Editing a nanobody against the toxin ParE4

The target was the toxin ParE4 from Caulobacteraceae: MSARYSNAAKRDLIAIYLDGEAMFGSRQAEAYTTGLGATVRMIGDYPLASRLRTELDLPVRVRTYKAHVIIYVIEEGGVLVLRFRHGHEDWQSDPLGGDVHKDTQ

The starting nanobody, numbered sequentially along its chain, was: QVQLVESGGGLVQAGGSLRLSCAASGRTDSILTMGWFRQAPGKERESVAAIAWLIGRTHYADSVKGRFTISRDNSKNTVYLQMNSLKPEDTAVYYCAASDILFARRAEDYAYWGQGTQVTVSS

Here is the predicted structure of the unmutated complex.
């Protein structure tokens, strides 16, 4: 399956890159976001490998990459990545970080 | 699902300029990087330039730095390669490519490819 990104997930990815660049330099930030992208490709190839989390109004699946959590759903036509959250955030209580219906539709 | 169409290639004298264009269509919301590769006869395909679509960051091969500029037009899903101070060794088929990785550098990181446009630089 192919994977695509919600607008909120794209903003998360930009923030991850810019924060990493500020803290560790551009080379390390590029390597990190490249690895994150490769993980999203793997999710697209094996979308059912992560269990469905039914704790929310919108059931989601979750995959960890290093310091981040990839929050996604399976839709007609492939995988939609909804958010990239930092693992230290309270993503389990609010995986979407507020109302993202406009960005994910 | 993504189609890439190159244009702007041709024959030019050394020292001249060309501008290549690549228009993306289809499911373009998956594209995070666009880039240009080239392949000269008898040589392996090589990266020329890339732009990380969302943040506008660019990369160039050392052999083209200062002479080539990659840019984008998000309103048209189009990237450009402005090629100045062309040399005979720039002669190649130039390929547009697109990736769902934010900083795609290697050819294998690119999922979508155009058919290529010939650039010939005469001495």
């Amino acid at each position: 399956m192919s994977a695509r990104y919600s607008n909120a997930a794209k903003r998360d990815l930009i923030a991850i890159y810019l924060d990493g660049e500020a803290m560790f330099g551009s080379r390390q930030a590029e390597a990190y976001t490249t690895g994150l992208g490769a993980t999203v490709r793997m999710i697209g190839d094996y979308p059912l490998a992560s269990r469905l989390r039914t704790e929310l109004d919108l059931p989601v699946r979750v995959r960890t990459y290093k310091a981040h959590v990839i929050i996604y759903v399976i839709e007609e036509g492939g995988v939609l990545v909804l958010r990239f959250r930092h693992g230290h955030e309270d993503w389990q209580s609010d995986p979407l970080g507020g109302d993202v219906h406009k960005d994910t539709q | 699902q993504v189609q890439l169409v190159e244009s702007g290639g041709g024959l030019v004298q050394a020292g001249g300029s060309l501008r290549l264009s690549c228009a993306a269509s289809g499911r373009t919301d998956s594209i995070l990087t666009m880039g240009w590769f080239r392949q000269a006869p008898g040589k392996e395909r090589e990266s020329v330039a890339a732009i990380a679509w969302l943040i506008g960051r660019t990369h160039y091969a050392d052999s083209v730095k200062g002479r080539f500029t990659i840019s984008r037009d998000n309103s048209k899903n189009t990237v450009y390669l402005q090629m100045n101070s062309l040399k005979p060794e720039d002669t190649a088929v130039y390929y547009c490519a697109a990736s769902d990785i934010l900083f795609a550098r290697r050819a294998e990181d690119y999922a979508y490819w155009g058919q290529g446009t010939q650039v010939t630089v005469s001495s």

All structures and binding effects described here were computed, and none was measured.

When the binder underwent L54H and A111N, its complex with the target was predicted to form more readily. In the binder's CDR2 loop, Leu54 had rested against target Lys10 and Ile14, whereas histidine touched only Ile14. In CDR3, Ala111 had lacked a steady partner, and asparagine hydrogen-bonded to target Arg41. Binder Arg57 lost its hydrogen bond to target Tyr17. The bond to Arg41 was a plausible source of the gain, but the two edits could not be judged separately. Both entered the baseline, the best design so far.

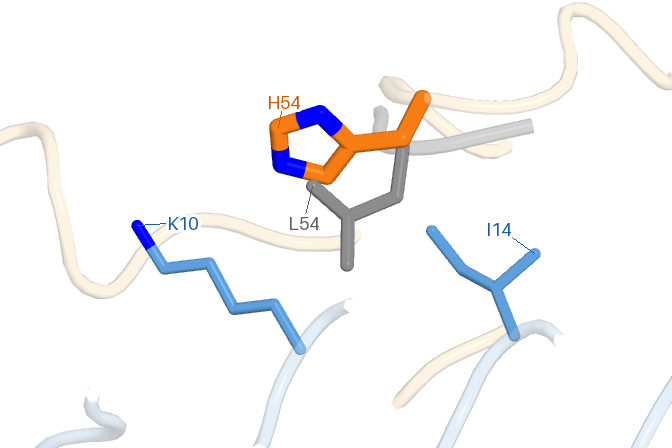
L54H beside target Lys10 and Ile14, with the old side chain in gray, the new one in orange and target residues in blue. Throughout, dashed lines are the polar contacts of just the one model drawn; a bond that most other predictions lack is treated as absent in the text.

The next edit, L102F, could be thought of as a predicted upgrade to binding. Leu102 in CDR3 had lain against Leu13, Tyr17 and Thr33 on the target's helices. Phenylalanine met Ile14, Tyr17 and Thr33, and its broad ring probably covered this largely nonpolar patch better. The edit was kept, although binder His54 left target Ile14 and binder His59 lost a hydrogen bond to target Glu30.

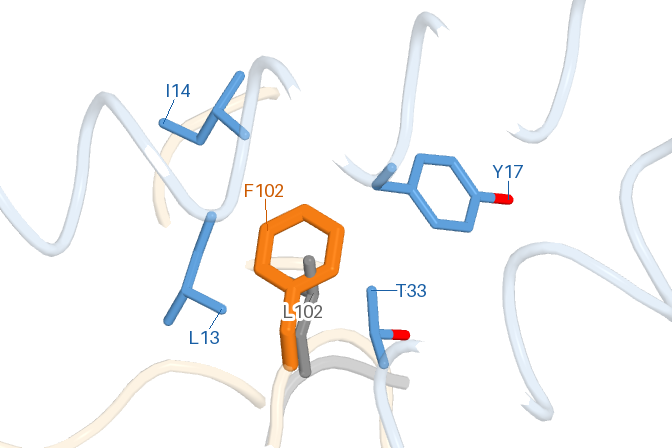
L102F among target Leu13, Ile14, Tyr17 and Thr33.

R57K and I101E were assessed together, and the verdict was a large predicted loss. In CDR2, Arg57's salt bridge to target Glu21 gave way to a hydrogen bond from lysine to target Ser26. In CDR3, Ile101 had fitted against target Thr34, Gly37 and Arg41, whereas glutamate only formed a salt bridge with Arg41. The binder shifted, its Asp100 and Asp109 lost their bonds to Arg41, and Asp100 lost a backbone hydrogen bond to target Tyr5. The new charge pair may have displaced more than it supplied. Neither edit was kept.

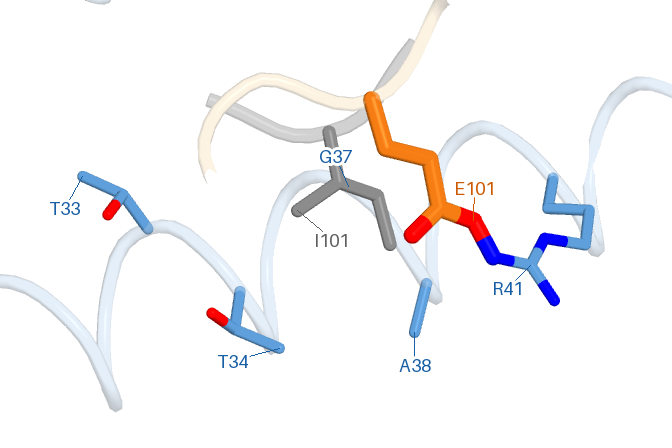
I101E near target Thr34, Gly37 and Arg41.

For the I55W variant, the predicted affinity improved. Ile55 in CDR2 had touched only target Ile14, while tryptophan spanned Ile14, Tyr17 and Leu18 along one helical face. Burying more hydrophobic surface was the likely benefit. Elsewhere, binder Asp29, His54 and Asp100 settled against target Arg4, Lys10 and Arg41, respectively, while Asp100 lost its backbone bond to target Tyr5 and binder Phe103 left target Glu30. Trp55 joined the baseline.

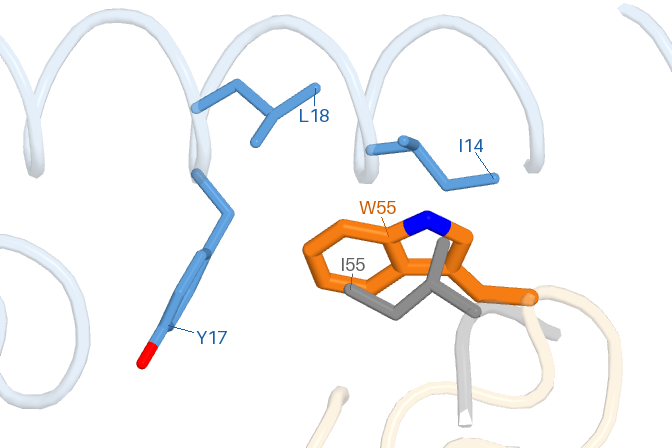
I55W beside target Ile14, Tyr17 and Leu18.

With I101N, the complex was expected to form far less readily. The variant could not be placed reliably on the target, so its contacts were unknown. Isoleucine had covered target Thr34, Gly37 and Arg41. Because glycine leaves a shallow space on a helix, a branched nonpolar side chain probably suited that surface better than a polar amide. Ile101 stayed.

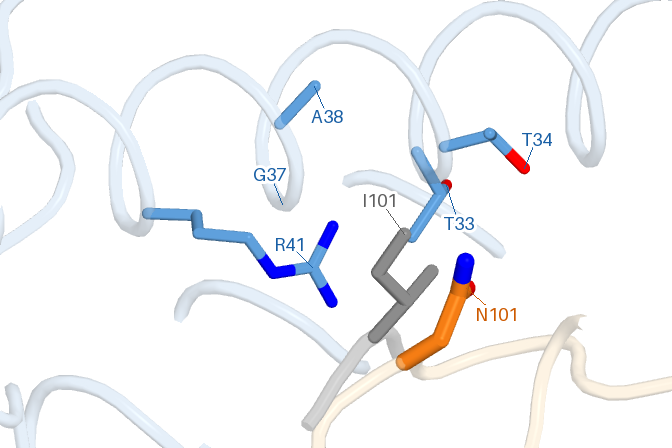
I101N with target Thr34, Gly37 and Arg41.

The pair H54Q and R57M amounted to a downgrade in modelled binding. Gln54 touched target Lys10 as histidine had. Met57 exchanged the salt bridge with target Glu21 for contact with Ile14 and Tyr17, while binder Trp55 left Tyr17 and Leu18 and reached Lys10. Methionine may have competed for tryptophan's surface, although its effect was not isolated. The baseline stood.

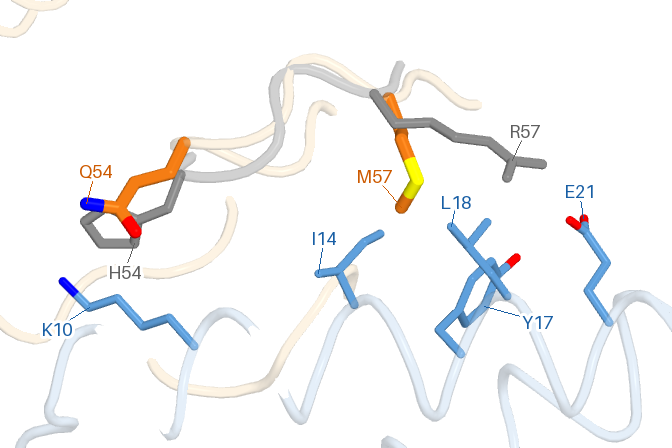
R57M and H54Q near target Lys10, Ile14, Tyr17, Leu18 and Glu21.

On R105K, the computed verdict was neutral. Arg105 in CDR3 had leaned on target Glu30, formed a salt bridge with it and hydrogen-bonded to target Tyr17. Lysine preserved everything except the bond to Tyr17, suggesting that this bond was dispensable while the positive charge remained. With nothing gained, arginine was retained.

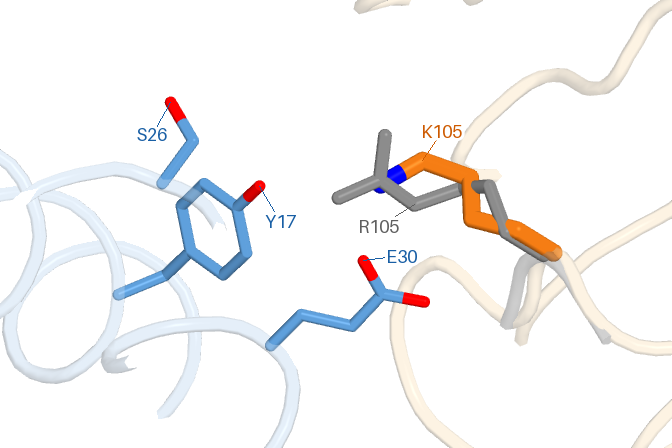
R105K near target Tyr17, Ser26 and Glu30.

For the variant carrying D29F and F102L, predicted affinity declined sharply. In CDR1, Phe29 still touched target Arg4 but could not replace aspartate's salt bridge. Phe102 in the current baseline covered target Leu13, Ile14, Tyr17 and Thr33, and leucine no longer reached Thr33. The variant both removed a charge and reversed an earlier gain, so either edit could have contributed. Both were discarded.

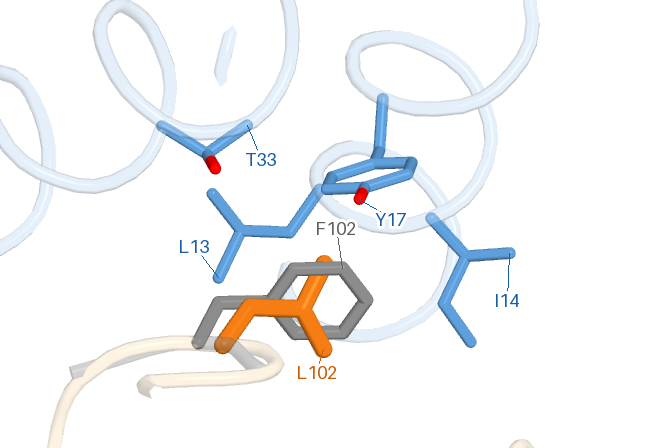
F102L among target Leu13, Ile14, Tyr17 and Thr33.

After D109N, the complex was predicted to form about as readily as before. Aspartate and asparagine at this CDR3 position both made a backbone hydrogen bond to target Arg41. Such a bond need not depend on side-chain charge, which probably explained the tolerance. The baseline kept Asp109.

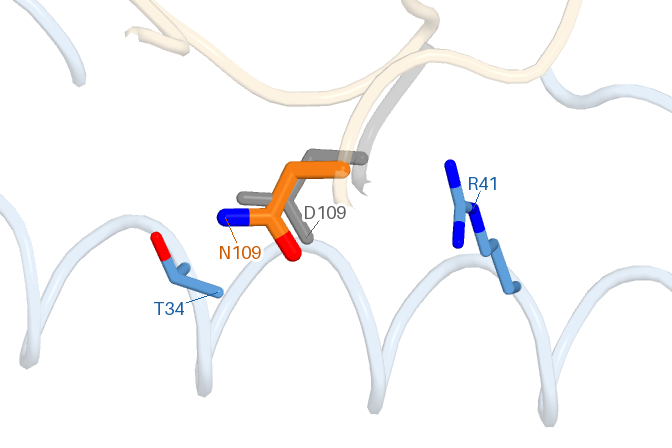
D109N near target Thr34 and Arg41.

Together, W55L and R57V were a severe downgrade to predicted binding. Leu55 held on to target Ile14 and Leu18 but lost Tyr17, and Val57 found no lasting partner in place of target Glu21. Binder Asp100 regained its backbone bond to target Tyr5, apparently too little to offset reduced packing and a missing salt bridge in the same loop. Neither edit was carried forward.

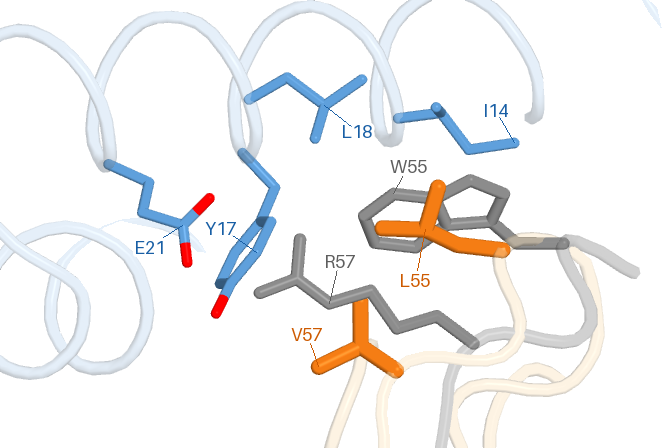
W55L and R57V beside target Ile14, Tyr17, Leu18 and Glu21.

D29E was assessed next, with a verdict of little predicted change. Glutamate lay against target Arg4 as aspartate had, but without the salt bridge. A negative side chain near the arginine therefore seemed sufficient, even without that precise pairing. Asp29 remained.

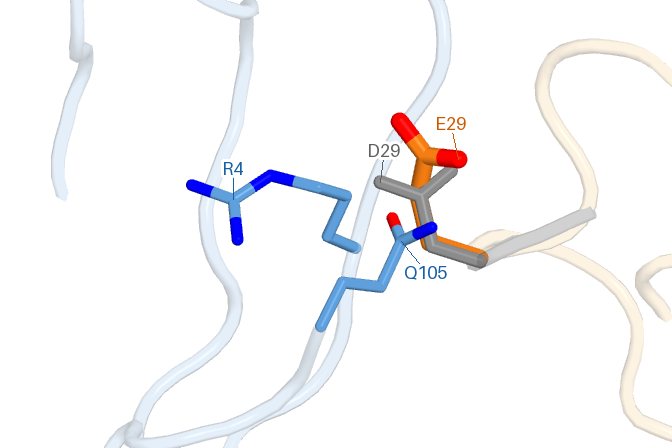
D29E with target Arg4 and Gln105.

For the W55G variant, computed affinity declined. With no side chain, glycine only grazed target Ile14, where tryptophan had covered Ile14, Tyr17 and Leu18. Binder Arg57 moved onto Tyr17 and Leu18, perhaps making up part of the loss. The result supported the value of a large ring here, and Trp55 was retained.

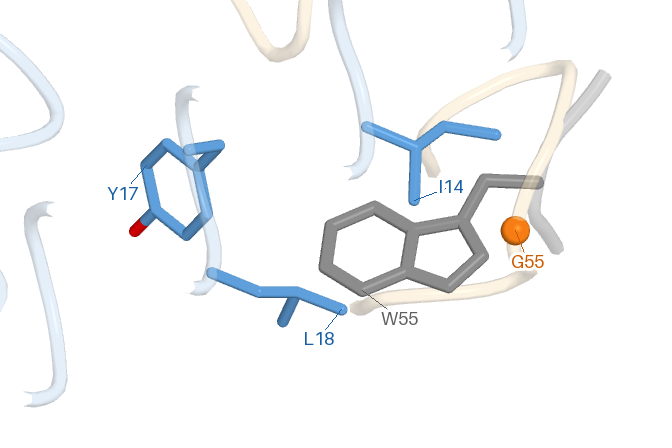
W55G beside target Ile14, Tyr17 and Leu18.

When the binder underwent D29L and F102Q, the complex was predicted to form much less readily. No dependable arrangement emerged from which to read new contacts. Chemically, the edits removed the negative charge beside target Arg4 and put a polar amide in place of the ring that had covered target Leu13, Ile14, Tyr17 and Thr33. Either could have been costly, and both were dropped.

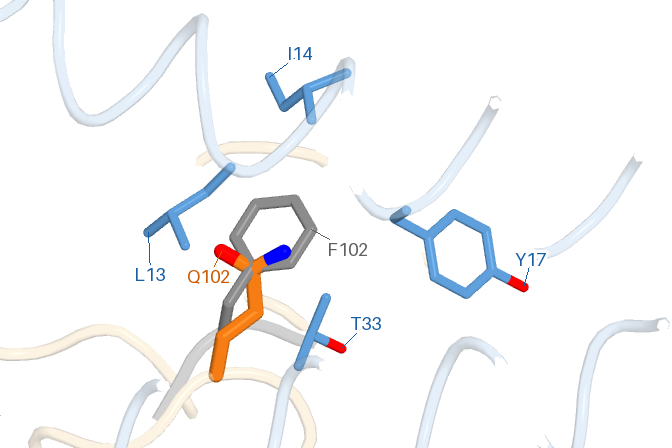
F102Q with target Leu13, Ile14, Tyr17 and Thr33.

F103I counted as a downgrade to modelled binding. Phe103 in CDR3 had rested on target Tyr17, and isoleucine touched both Tyr17 and Glu30, while binder Arg105 lost its hydrogen bond to Tyr17. Reaching an extra residue was evidently not enough, possibly because an aromatic ring fitted the tyrosine better. Phe103 stayed.

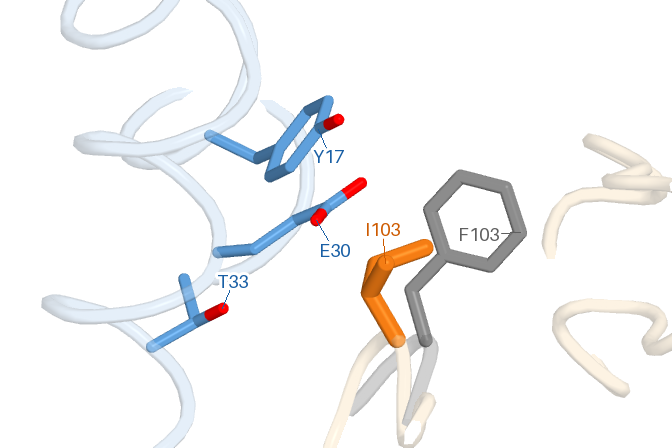
F103I near target Tyr17, Glu30 and Thr33.

The verdict on R106Y was a large computed loss. Arg106 in CDR3 had only brushed target Glu30 and Thr34, and tyrosine made no persistent contact. Binder Arg105 again lost its bond to target Tyr17, but R105K had tolerated that, so the contacts did not explain the result. Longer-range attraction between Arg106 and Glu30 was one possibility. The edit was rejected.

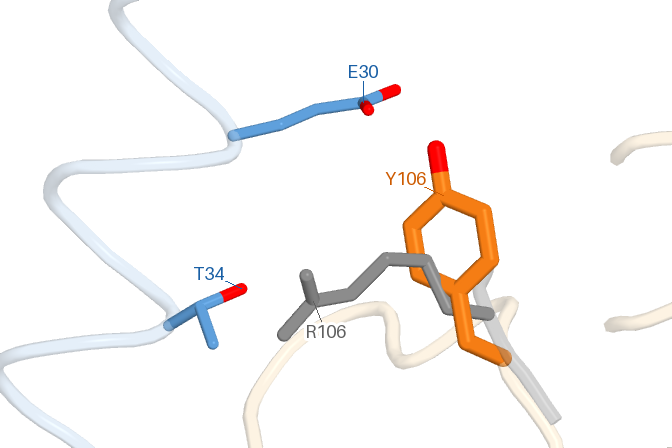
R106Y near target Glu30 and Thr34.

For the R105N variant, predicted affinity fell. Asparagine hydrogen-bonded to target Glu30 but gave up arginine's packing and salt bridge there, along with the bond to Tyr17. Since lysine had been tolerated, the position appeared to need a long, positively charged side chain. Arg105 was kept.

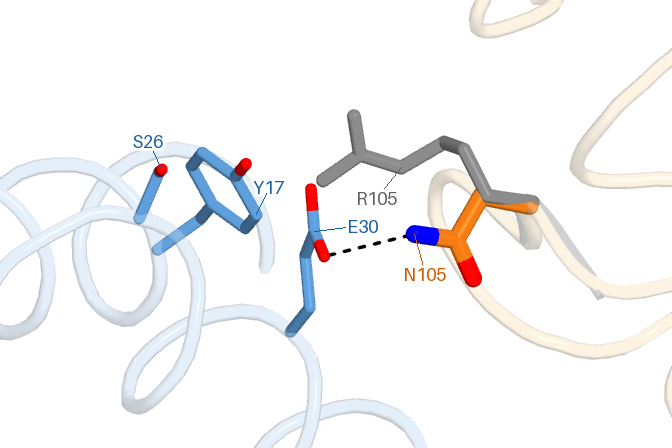
R105N near target Tyr17, Ser26 and Glu30.

With D29L alone, the complex was expected to form far less readily. Leucine still touched target Arg4 but made no salt bridge. Glutamate had lost that bridge without penalty, so the likelier cause was the replacement of an acidic side chain with a hydrophobic one. This also suggested that position 29 could account for much of the loss in the earlier pairs containing D29F or D29L. The baseline was unchanged.

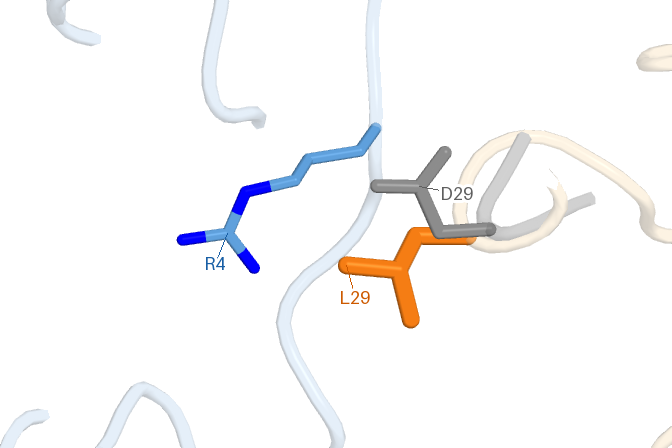
D29L beside target Arg4.

The best design carried L54H, I55W, L102F and A111N. It was predicted to bind far better than the starting nanobody, with a confidently modelled interface.

Its sequence was: QVQLVESGGGLVQAGGSLRLSCAASGRTDSILTMGWFRQAPGKERESVAAIAWHWGRTHYADSVKGRFTISRDNSKNTVYLQMNSLKPEDTAVYYCAASDIFFARRAEDYNYWGQGTQVTVSS

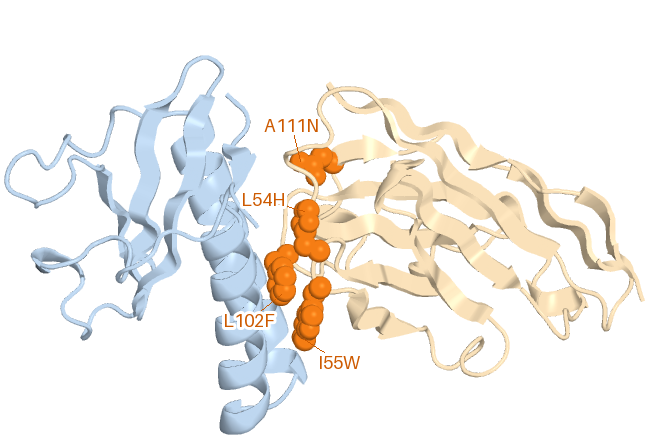
The whole final complex, with the target in pale blue, the binder in pale orange and side chains that differ from the start as orange spheres.

Overall, the predictions favored a binder that covered ParE4's helices with hydrophobic side chains. Aromatic rings were preferred at binder positions 55, 102 and 103, around target Tyr17 and its neighbors Leu13, Ile14 and Leu18. Nonpolar Ile101 suited the surface at target Thr34, Gly37 and Arg41.

Around this core, the predictions favored complementary charge: an acidic residue at binder position 29 near target Arg4, arginine or lysine at 105 facing target Glu30, and arginine over tyrosine at 106. Binder Arg57 paired with target Glu21, and binder Asp100 and Asn111 engaged target Arg41, although none of these was tested alone. Position 109 bonded through the backbone and tolerated losing its charge. The changes to avoid were polar residues at 101, smaller nonaromatic replacements for the core rings, hydrophobic residues at 29, and loss of positive charge at 105 or 106.